Client: The target is a cupredoxin domain-containing protein from Streptomyces. The site is mostly strand, with nonpolar side chains lying beside polar and charged ones. How can a nanobody cover the greasy parts without depriving the polar groups of partners?

Target sequence: MPDVSMANHAFAPAELPVLAGETVTWTNDEDGEPHTVTSDTGLWDSGVIEAGASFSRMFSAPGMFRYHCGIHPEMTGAILVT

Starting nanobody: EVQLVESGGGLVQAGGSLRLSCAASGFTVGTNHMGWYRQAPGKQRVVVASIFTSGTTYYPDSVKGRFTISRDNAKNTVYLQMNSLKPEDTAVYYCAKIDFRDESLDLHWGQGTQVTVSS

A model of the two together, with the target as the first chain:
């Protein structure tokens, strides 16, 4: 199951490969810090993910899908769908 | 000019192994995302292995544990080791340079190499 950890103001891994049709889960592993998973092109926005909470999204089409944390703009990532 | 030349295909009995090679020119394999795709008769071309610039590899469940993608950056070559072959692995296998775009892919293909697995 492809997963991204949010901690230390970073997405880990920053670039995550998945196959089309897979669901990605982001988990906020950073105590006391809220984060979001916000598409750079407006395709999704998790809203606030509190510490210990998760957000999931299925990626159905191949391509690169860049995103960031709306609270911490230096946090960036990409999902690489094949 | 991007060129990819696959080789190593052939006829093999079920349970056997083959190693495919992909000689690349016009770009450096070590700094590009690369993959192996296959197309069975009447079906769409589908990914069976990917290797990312980081060295991270990815496989669909249908081949995981049986197929291994690797690269030799000095030879600018990508390989696919296929073990425990099954008749359903019969297909034309293509090496690809994978160019990720915003919400799409650009794929550069070789000519393909036929793999036939007999029962």
């Amino acid at each position: 199951m492809p997963d991204v950890s949010m901690a230390n103001h970073a997405f880990a891994p920053a670039e995550l490969p998945v196959l089309a049709g897979e669901t990605v889960t982001w988990t906020n592993d950073e105590d006391g810090e809220p984060h979001t998973v916000t598409s750079d092109t407006g395709l999704w926005d998790s809203g606030v993910i509190e510490a210990g909470a998760s957000f999931s999204r299925m990626f159905s089409a191949p391509g690169m899908f860049r995103y960031h944390c709306g609270i911490h703009p230096e946090m960036t990532g990409a999902i690489l769908v094949t | 000019e991007v060129q990819l030349v696959e080789s190593g295909g052939g006829l093999v009995q079920a349970g056997g192994s083959l190693r495919l090679s992909c000689a690349a020119s016009g770009f450096t394999v070590g700094t590009n995302h690369m993959g192996w795709y296959r197309q069975a008769p009447g079906k769409q071309r589908v990914v069976v292995a990917s290797i990312f610039t980081s060295g991270t590899t990815y496989y669909p469940d249908s081949v995981k544990g049986r197929f291994t993608i690797s690269r030799d950056n000095a030879k600018n070559t990508v390989y696919l080791q296929m073990n425990s072959l099954k008749p359903e692995d019969t297909a034309v296998y293509y090496c690809a340079k994978i160019d990720f775009r915003d919400e799409s892919l650009d794929l550069h293909w070789g000519q393909g190499t036929q793999v036939t697995v007999s029962s």

Consultant: A ranked series of variants lets us examine that, each compared with the baseline, the best design so far. Whether an edit helps or harms binding is a computed prediction, as are the structures, and no measurement confirms either. Numbering runs sequentially along each chain, not by an antibody scheme.

Client: What does Glu103→Tyr do in the binder's CDR3?

Consultant: It ranks worse. Like glutamate, tyrosine hydrogen-bonds to target Thr41, rests against Leu43 and Phe65, and pairs its backbone with Met64. Elsewhere, binder Leu105 leaves target Gly63, and binder Tyr58 shifts its hydrogen bond from target Glu22 to the Pro17 backbone. The ring may disturb the wider fit.

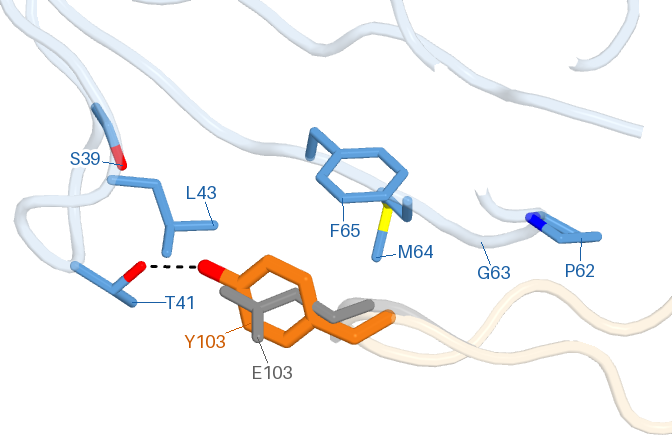
Glu103→Tyr, with the old side chain gray, the new one orange, and target residues including Thr41, Leu43 and Phe65 blue. Here and below, any dashes link polar atoms that lie close in one sampled model; the discussion ignores those that don't recur across predictions.

Client: And Asp102→Glu, next door?

Consultant: This is computed to be favorable and enters the baseline. Aspartate's salt bridge with target Arg66 gives way to packing against Thr41, while binder Leu105 trades target Gly63 for Thr82. Longer reach may help, though the contacts don't clearly explain the gain.

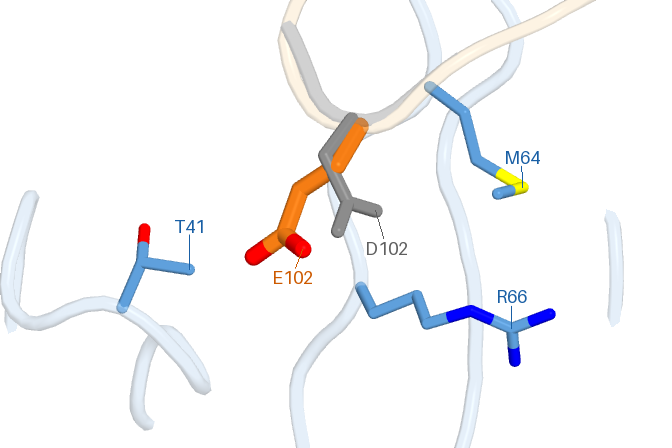
Asp102→Glu with target Thr41, Met64 and Arg66.

Client: What about Phe100→Thr, also in CDR3?

Consultant: It ranks far worse. Phenylalanine spans target Gly63, Met64, Leu80, Val81 and Thr82, bridging two strands. With threonine, no reliable binding arrangement emerges; it is probably too small and polar to cover that surface.

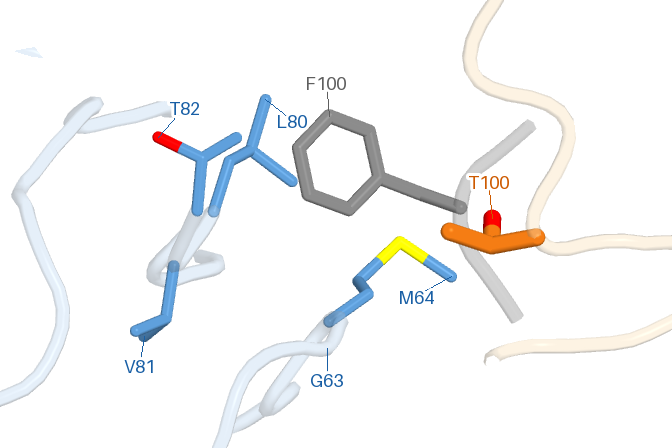
Phe100→Thr laid onto the earlier design's pose, with target Gly63, Met64 and Leu80.

Client: And Phe100→Tyr?

Consultant: That is computed to be strongly unfavorable. The ring still meets target Gly63, Leu80 and Val81 and gains a hydrogen bond to Thr82, but loses Met64. The new bond may not repay the cost of accommodating a hydroxyl.

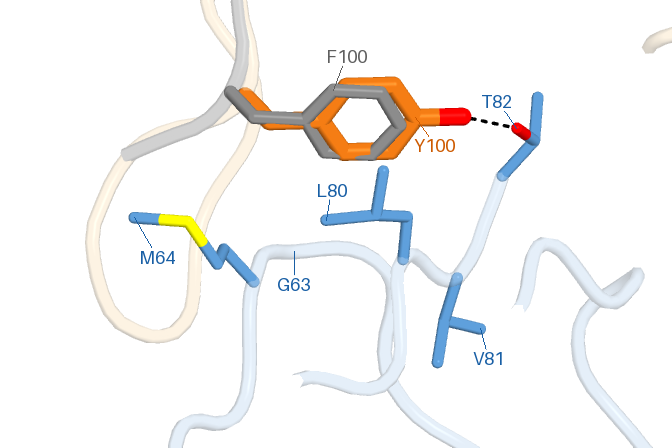
Phe100→Tyr with target Met64, Leu80 and Thr82.

Client: How does Glu103→Tyr fare with the binder's Glu102 in place?

Consultant: The design ranks far worse. Tyrosine keeps contact with target Thr41, Leu43 and Phe65, but its backbone bond to Met64 disappears, and binder Ser104 bonds to the backbone of target Pro62. This suggests the ring shifts how the loop meets the strand.

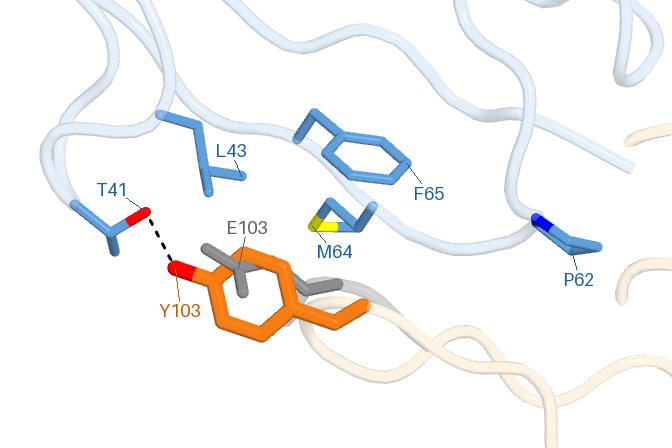
Glu103→Tyr with target Thr41, Pro62, Met64 and Phe65.

Client: What about Glu103→Gly?

Consultant: It ranks better and is carried forward. Side-chain contacts with target Thr41, Leu43 and Phe65 vanish, but the backbone bond to Met64 stays. Binder Glu102 now lies against target Arg66 and hydrogen-bonds to its backbone. Glycine's flexibility may let the loop settle along the strand.

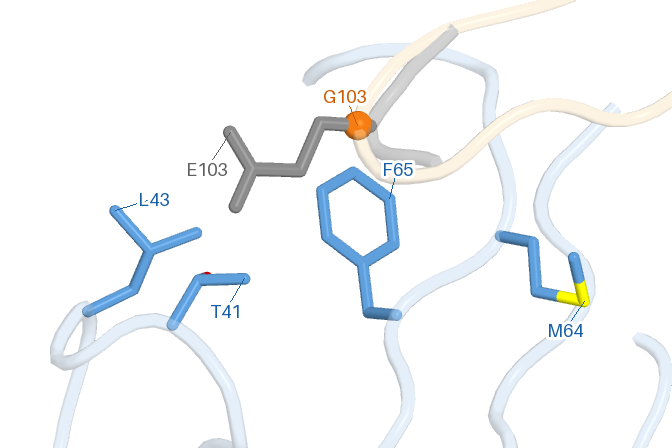
Glu103→Gly with target Thr41, Leu43, Met64 and Phe65.

Client: Further along CDR3, what does Leu105→Tyr do?

Consultant: The edit is computed to be strongly unfavorable. Leucine touches target Pro62, Gly63 and Thr82; tyrosine misses Gly63. Binder Val47 also loses target Thr82, and binder Tyr58 its bond to target Glu22, so the larger ring may displace other parts of the interface.

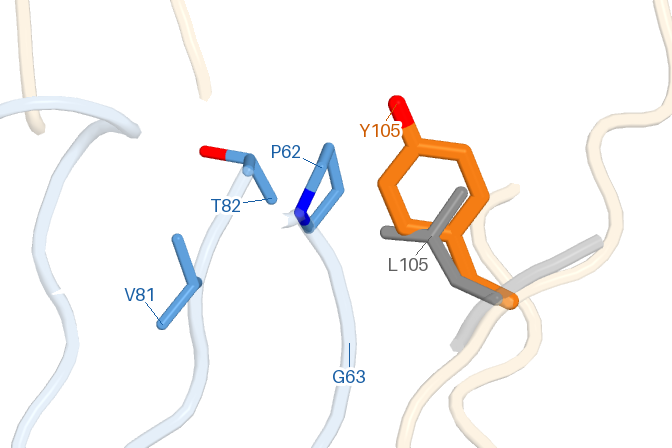
Leu105→Tyr with target Pro62, Gly63 and Thr82.

Client: And Phe100→Tyr on the baseline carrying Gly103?

Consultant: It ranks far worse here too. Phenylalanine covers target Gly63, Met64, Leu80 and Thr82, whereas the tyrosine design cannot be placed with confidence. The nearby glycine apparently does not make the hydroxyl acceptable.

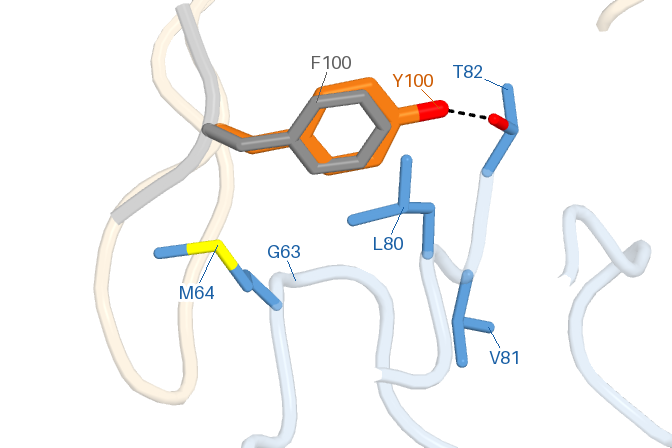
Phe100→Tyr with target Gly63, Met64, Leu80 and Thr82.

Client: What happens with Ser50→Val in CDR2?

Consultant: This design ranks far worse. Serine only grazes target Thr82. Valine packs against it, but binder Val47 loses its own contact there. One contact replaces another, perhaps because the branched side chain crowds the space.

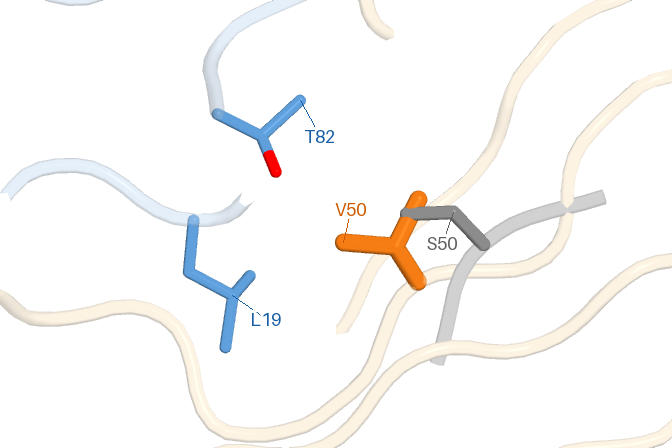
Ser50→Val with target Leu19 and Thr82.

Client: And His33→Met in CDR1?

Consultant: It is computed to be unfavorable. Histidine brushes target Leu80, and methionine just reaches Thr82. Binder Phe100 even gains target Val81, so the contacts leave this result unexplained.

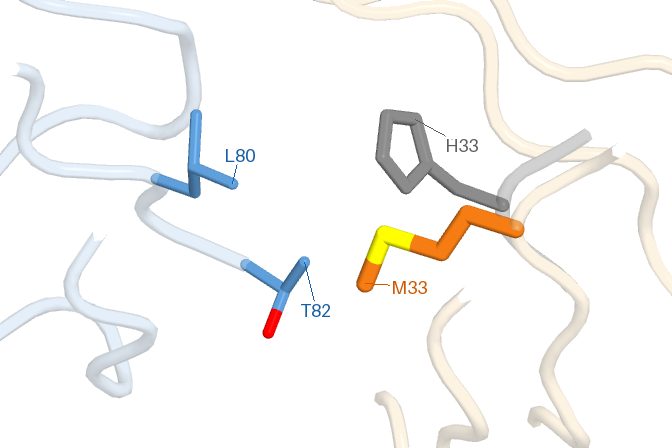
His33→Met with target Leu80 and Thr82.

Client: How does Tyr58→Trp do in CDR2?

Consultant: It ranks worse. Tyrosine lies across target Pro17, Val18 and Leu19 and hydrogen-bonds to Glu22. Tryptophan keeps only Pro17 and Leu19, suggesting that its broader ring fits this strand less well.

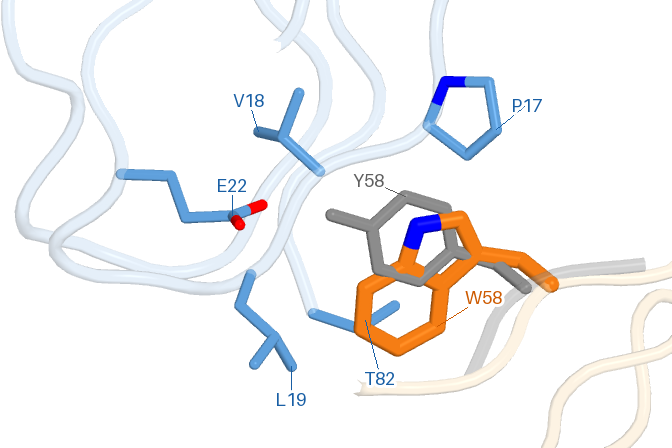
Tyr58→Trp with target Pro17, Val18, Leu19 and Glu22.

Client: Back in CDR3, what about Gly103→Arg?

Consultant: Arginine is computed to be highly unfavorable. It retains the backbone bond to target Met64, adds hydrogen bonds to Thr41, and reaches Leu43 and Phe65. However, binder Glu102 loses target Arg66, and binder Val47 loses target Thr82. Contacts made by this side chain seem to cost more useful ones elsewhere.

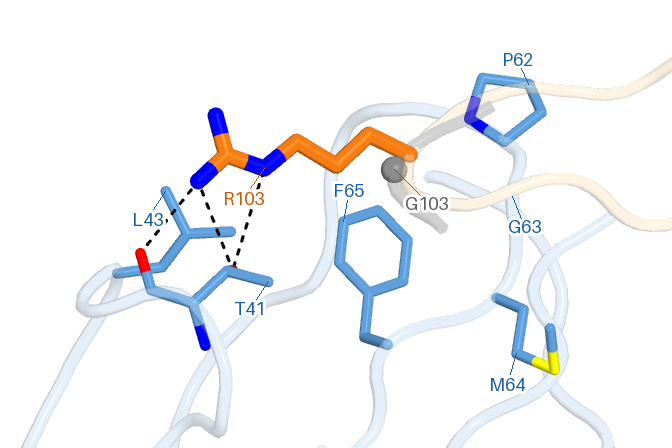
Gly103→Arg with target Thr41, Leu43, Met64 and Phe65.

Client: And Phe100→Leu?

Consultant: That ranks far worse. Leucine keeps target Gly63 and Leu80 but drops Met64 and Thr82, and new contacts from binder Phe52, Ser54 and Thr56 do not compensate. Being nonpolar appears insufficient without the ring's broad, flat face.

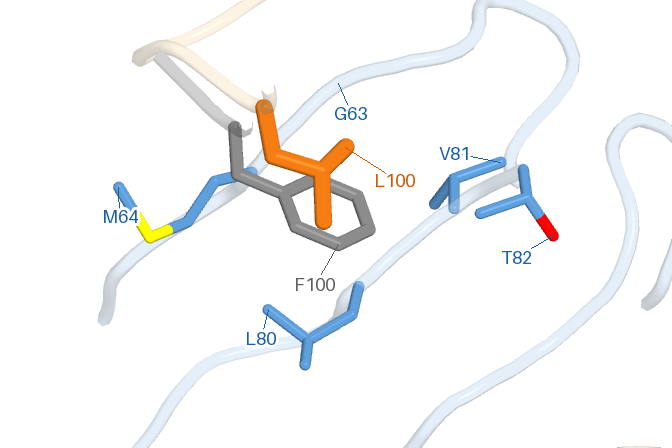
Phe100→Leu with target Gly63, Met64, Leu80 and Thr82.

Client: What does Ser104→Ile do in the same loop?

Consultant: It is computed to be strongly unfavorable. Both residues merely skim target Pro62, Gly63 and Met64, but binder Glu102 stops packing against target Arg66. Branching close to the backbone may restrict the loop's shape.

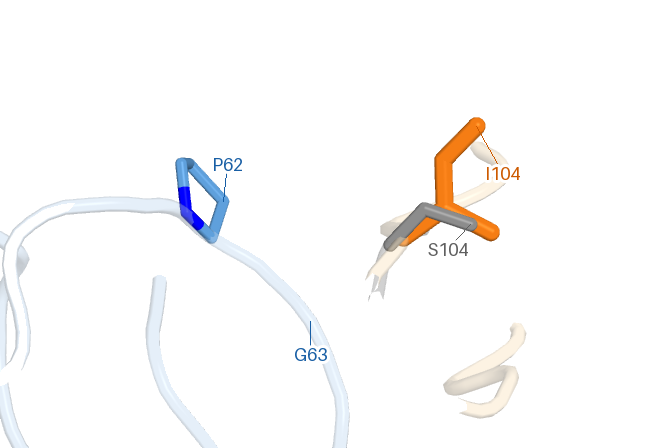
Ser104→Ile with target Pro62 and Gly63.

Client: And Gly103→Ile?

Consultant: The design ranks far worse. Glycine pairs its backbone with target Met64, while isoleucine yields no dependable model of the complex. That is consistent with a need for smallness or backbone freedom here.

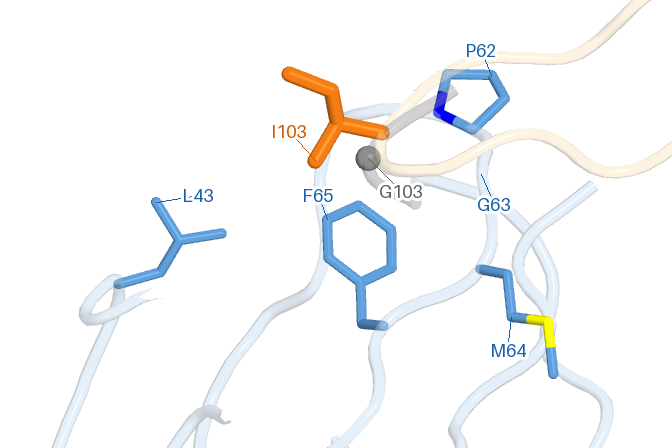
Gly103→Ile with target Leu43, Met64 and Phe65.

Client: How about His33→Ile in CDR1?

Consultant: It ranks about the same, so the baseline keeps histidine. The faint touch on target Leu80 goes, and isoleucine finds no lasting partner. Binder Phe100 gains target Val81, while binder Tyr58 loses target Val18, Leu19 and Glu22. Why those losses cost so little is unclear.

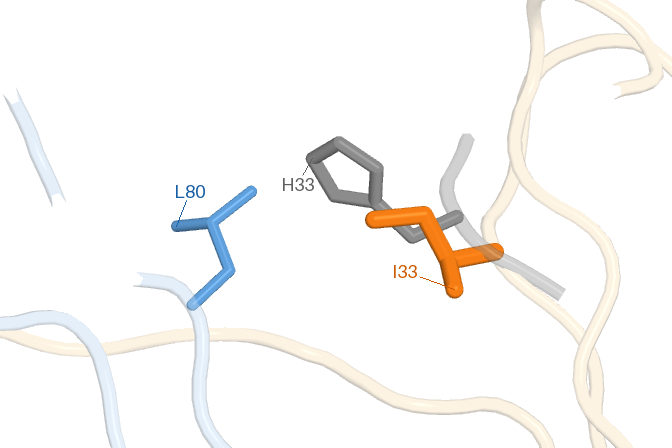
His33→Ile with target Leu80.

Client: What does Tyr58→Leu do in CDR2?

Consultant: It ranks far better and becomes the baseline. Leucine keeps target Pro17, Val18 and Leu19 while giving up the hydrogen bond to Glu22. Binder Phe52, Thr56 and Phe100 gain target Thr82, Pro17 and Val81 respectively, although binder Val47 loses target Thr82. A compact nonpolar side chain plausibly lets its neighbors come closer.

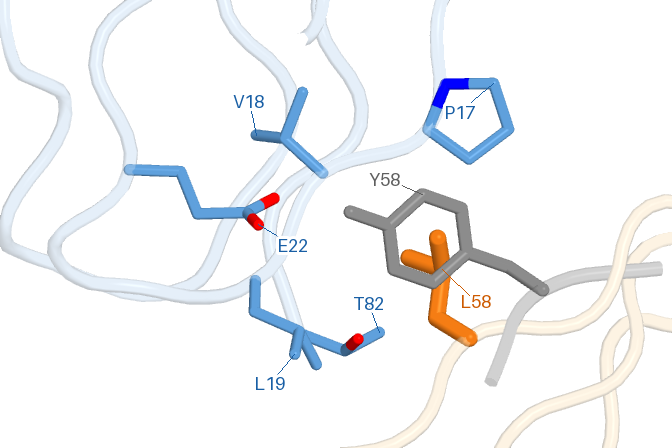
Tyr58→Leu with target Pro17, Val18, Leu19 and Glu22.

Client: And Leu58→Glu?

Consultant: This edit is computed to be unfavorable. Glutamate holds target Pro17 but loses Val18 and Leu19, and brings a negative charge near target Glu22. Reduced packing and repulsion probably both contribute.

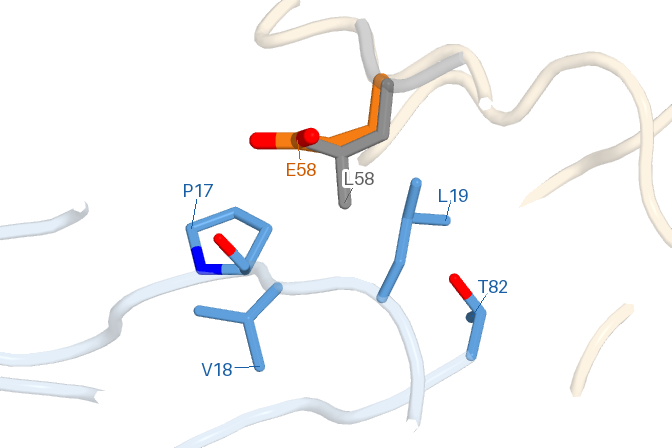
Leu58→Glu with target Pro17, Val18 and Leu19.

Client: Which design ranks best overall?

Consultant: The one carrying Tyr58→Leu, Asp102→Glu and Glu103→Gly. It ranks far better than the start in predicted binding, and its interface is modelled with confidence.

Its sequence: EVQLVESGGGLVQAGGSLRLSCAASGFTVGTNHMGWYRQAPGKQRVVVASIFTSGTTLYPDSVKGRFTISRDNAKNTVYLQMNSLKPEDTAVYYCAKIDFREGSLDLHWGQGTQVTVSS

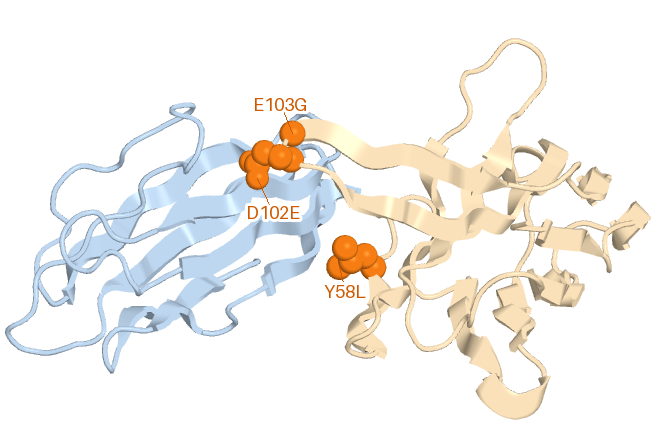
The whole final complex, with the target pale blue, the binder pale orange, and side chains that differ from the start as orange spheres.

Client: So what does this target want from a binder?

Consultant: The predictions favor closely fitted nonpolar packing beside backbone pairing. Binder Phe100 covers target Gly63, Met64 and Leu80 through Thr82, and its plain aromatic ring outranks every replacement tried. Binder position 58 favors a compact leucine over target Pro17 through Leu19, with binder Phe52, Thr56 and Pro60 sharing that strand. Binder Leu105 suits target Pro62 and Thr82.

On the polar side, binder Arg101 and Gly103 pair their backbones with target Met64, and glycine is preferred at 103. Binder position 102 favors the longer acid, glutamate, which in the final model packs against target Thr41 and makes both a salt bridge and a hydrogen bond with Arg66.

In the binder, the predictions argue against shrinking Phe100 or adding a hydroxyl to it, larger side chains at 50, 103, 104 or 105, and a large ring or negative charge at 58. An extra contact is no sure gain here, especially when neighboring residues lose theirs.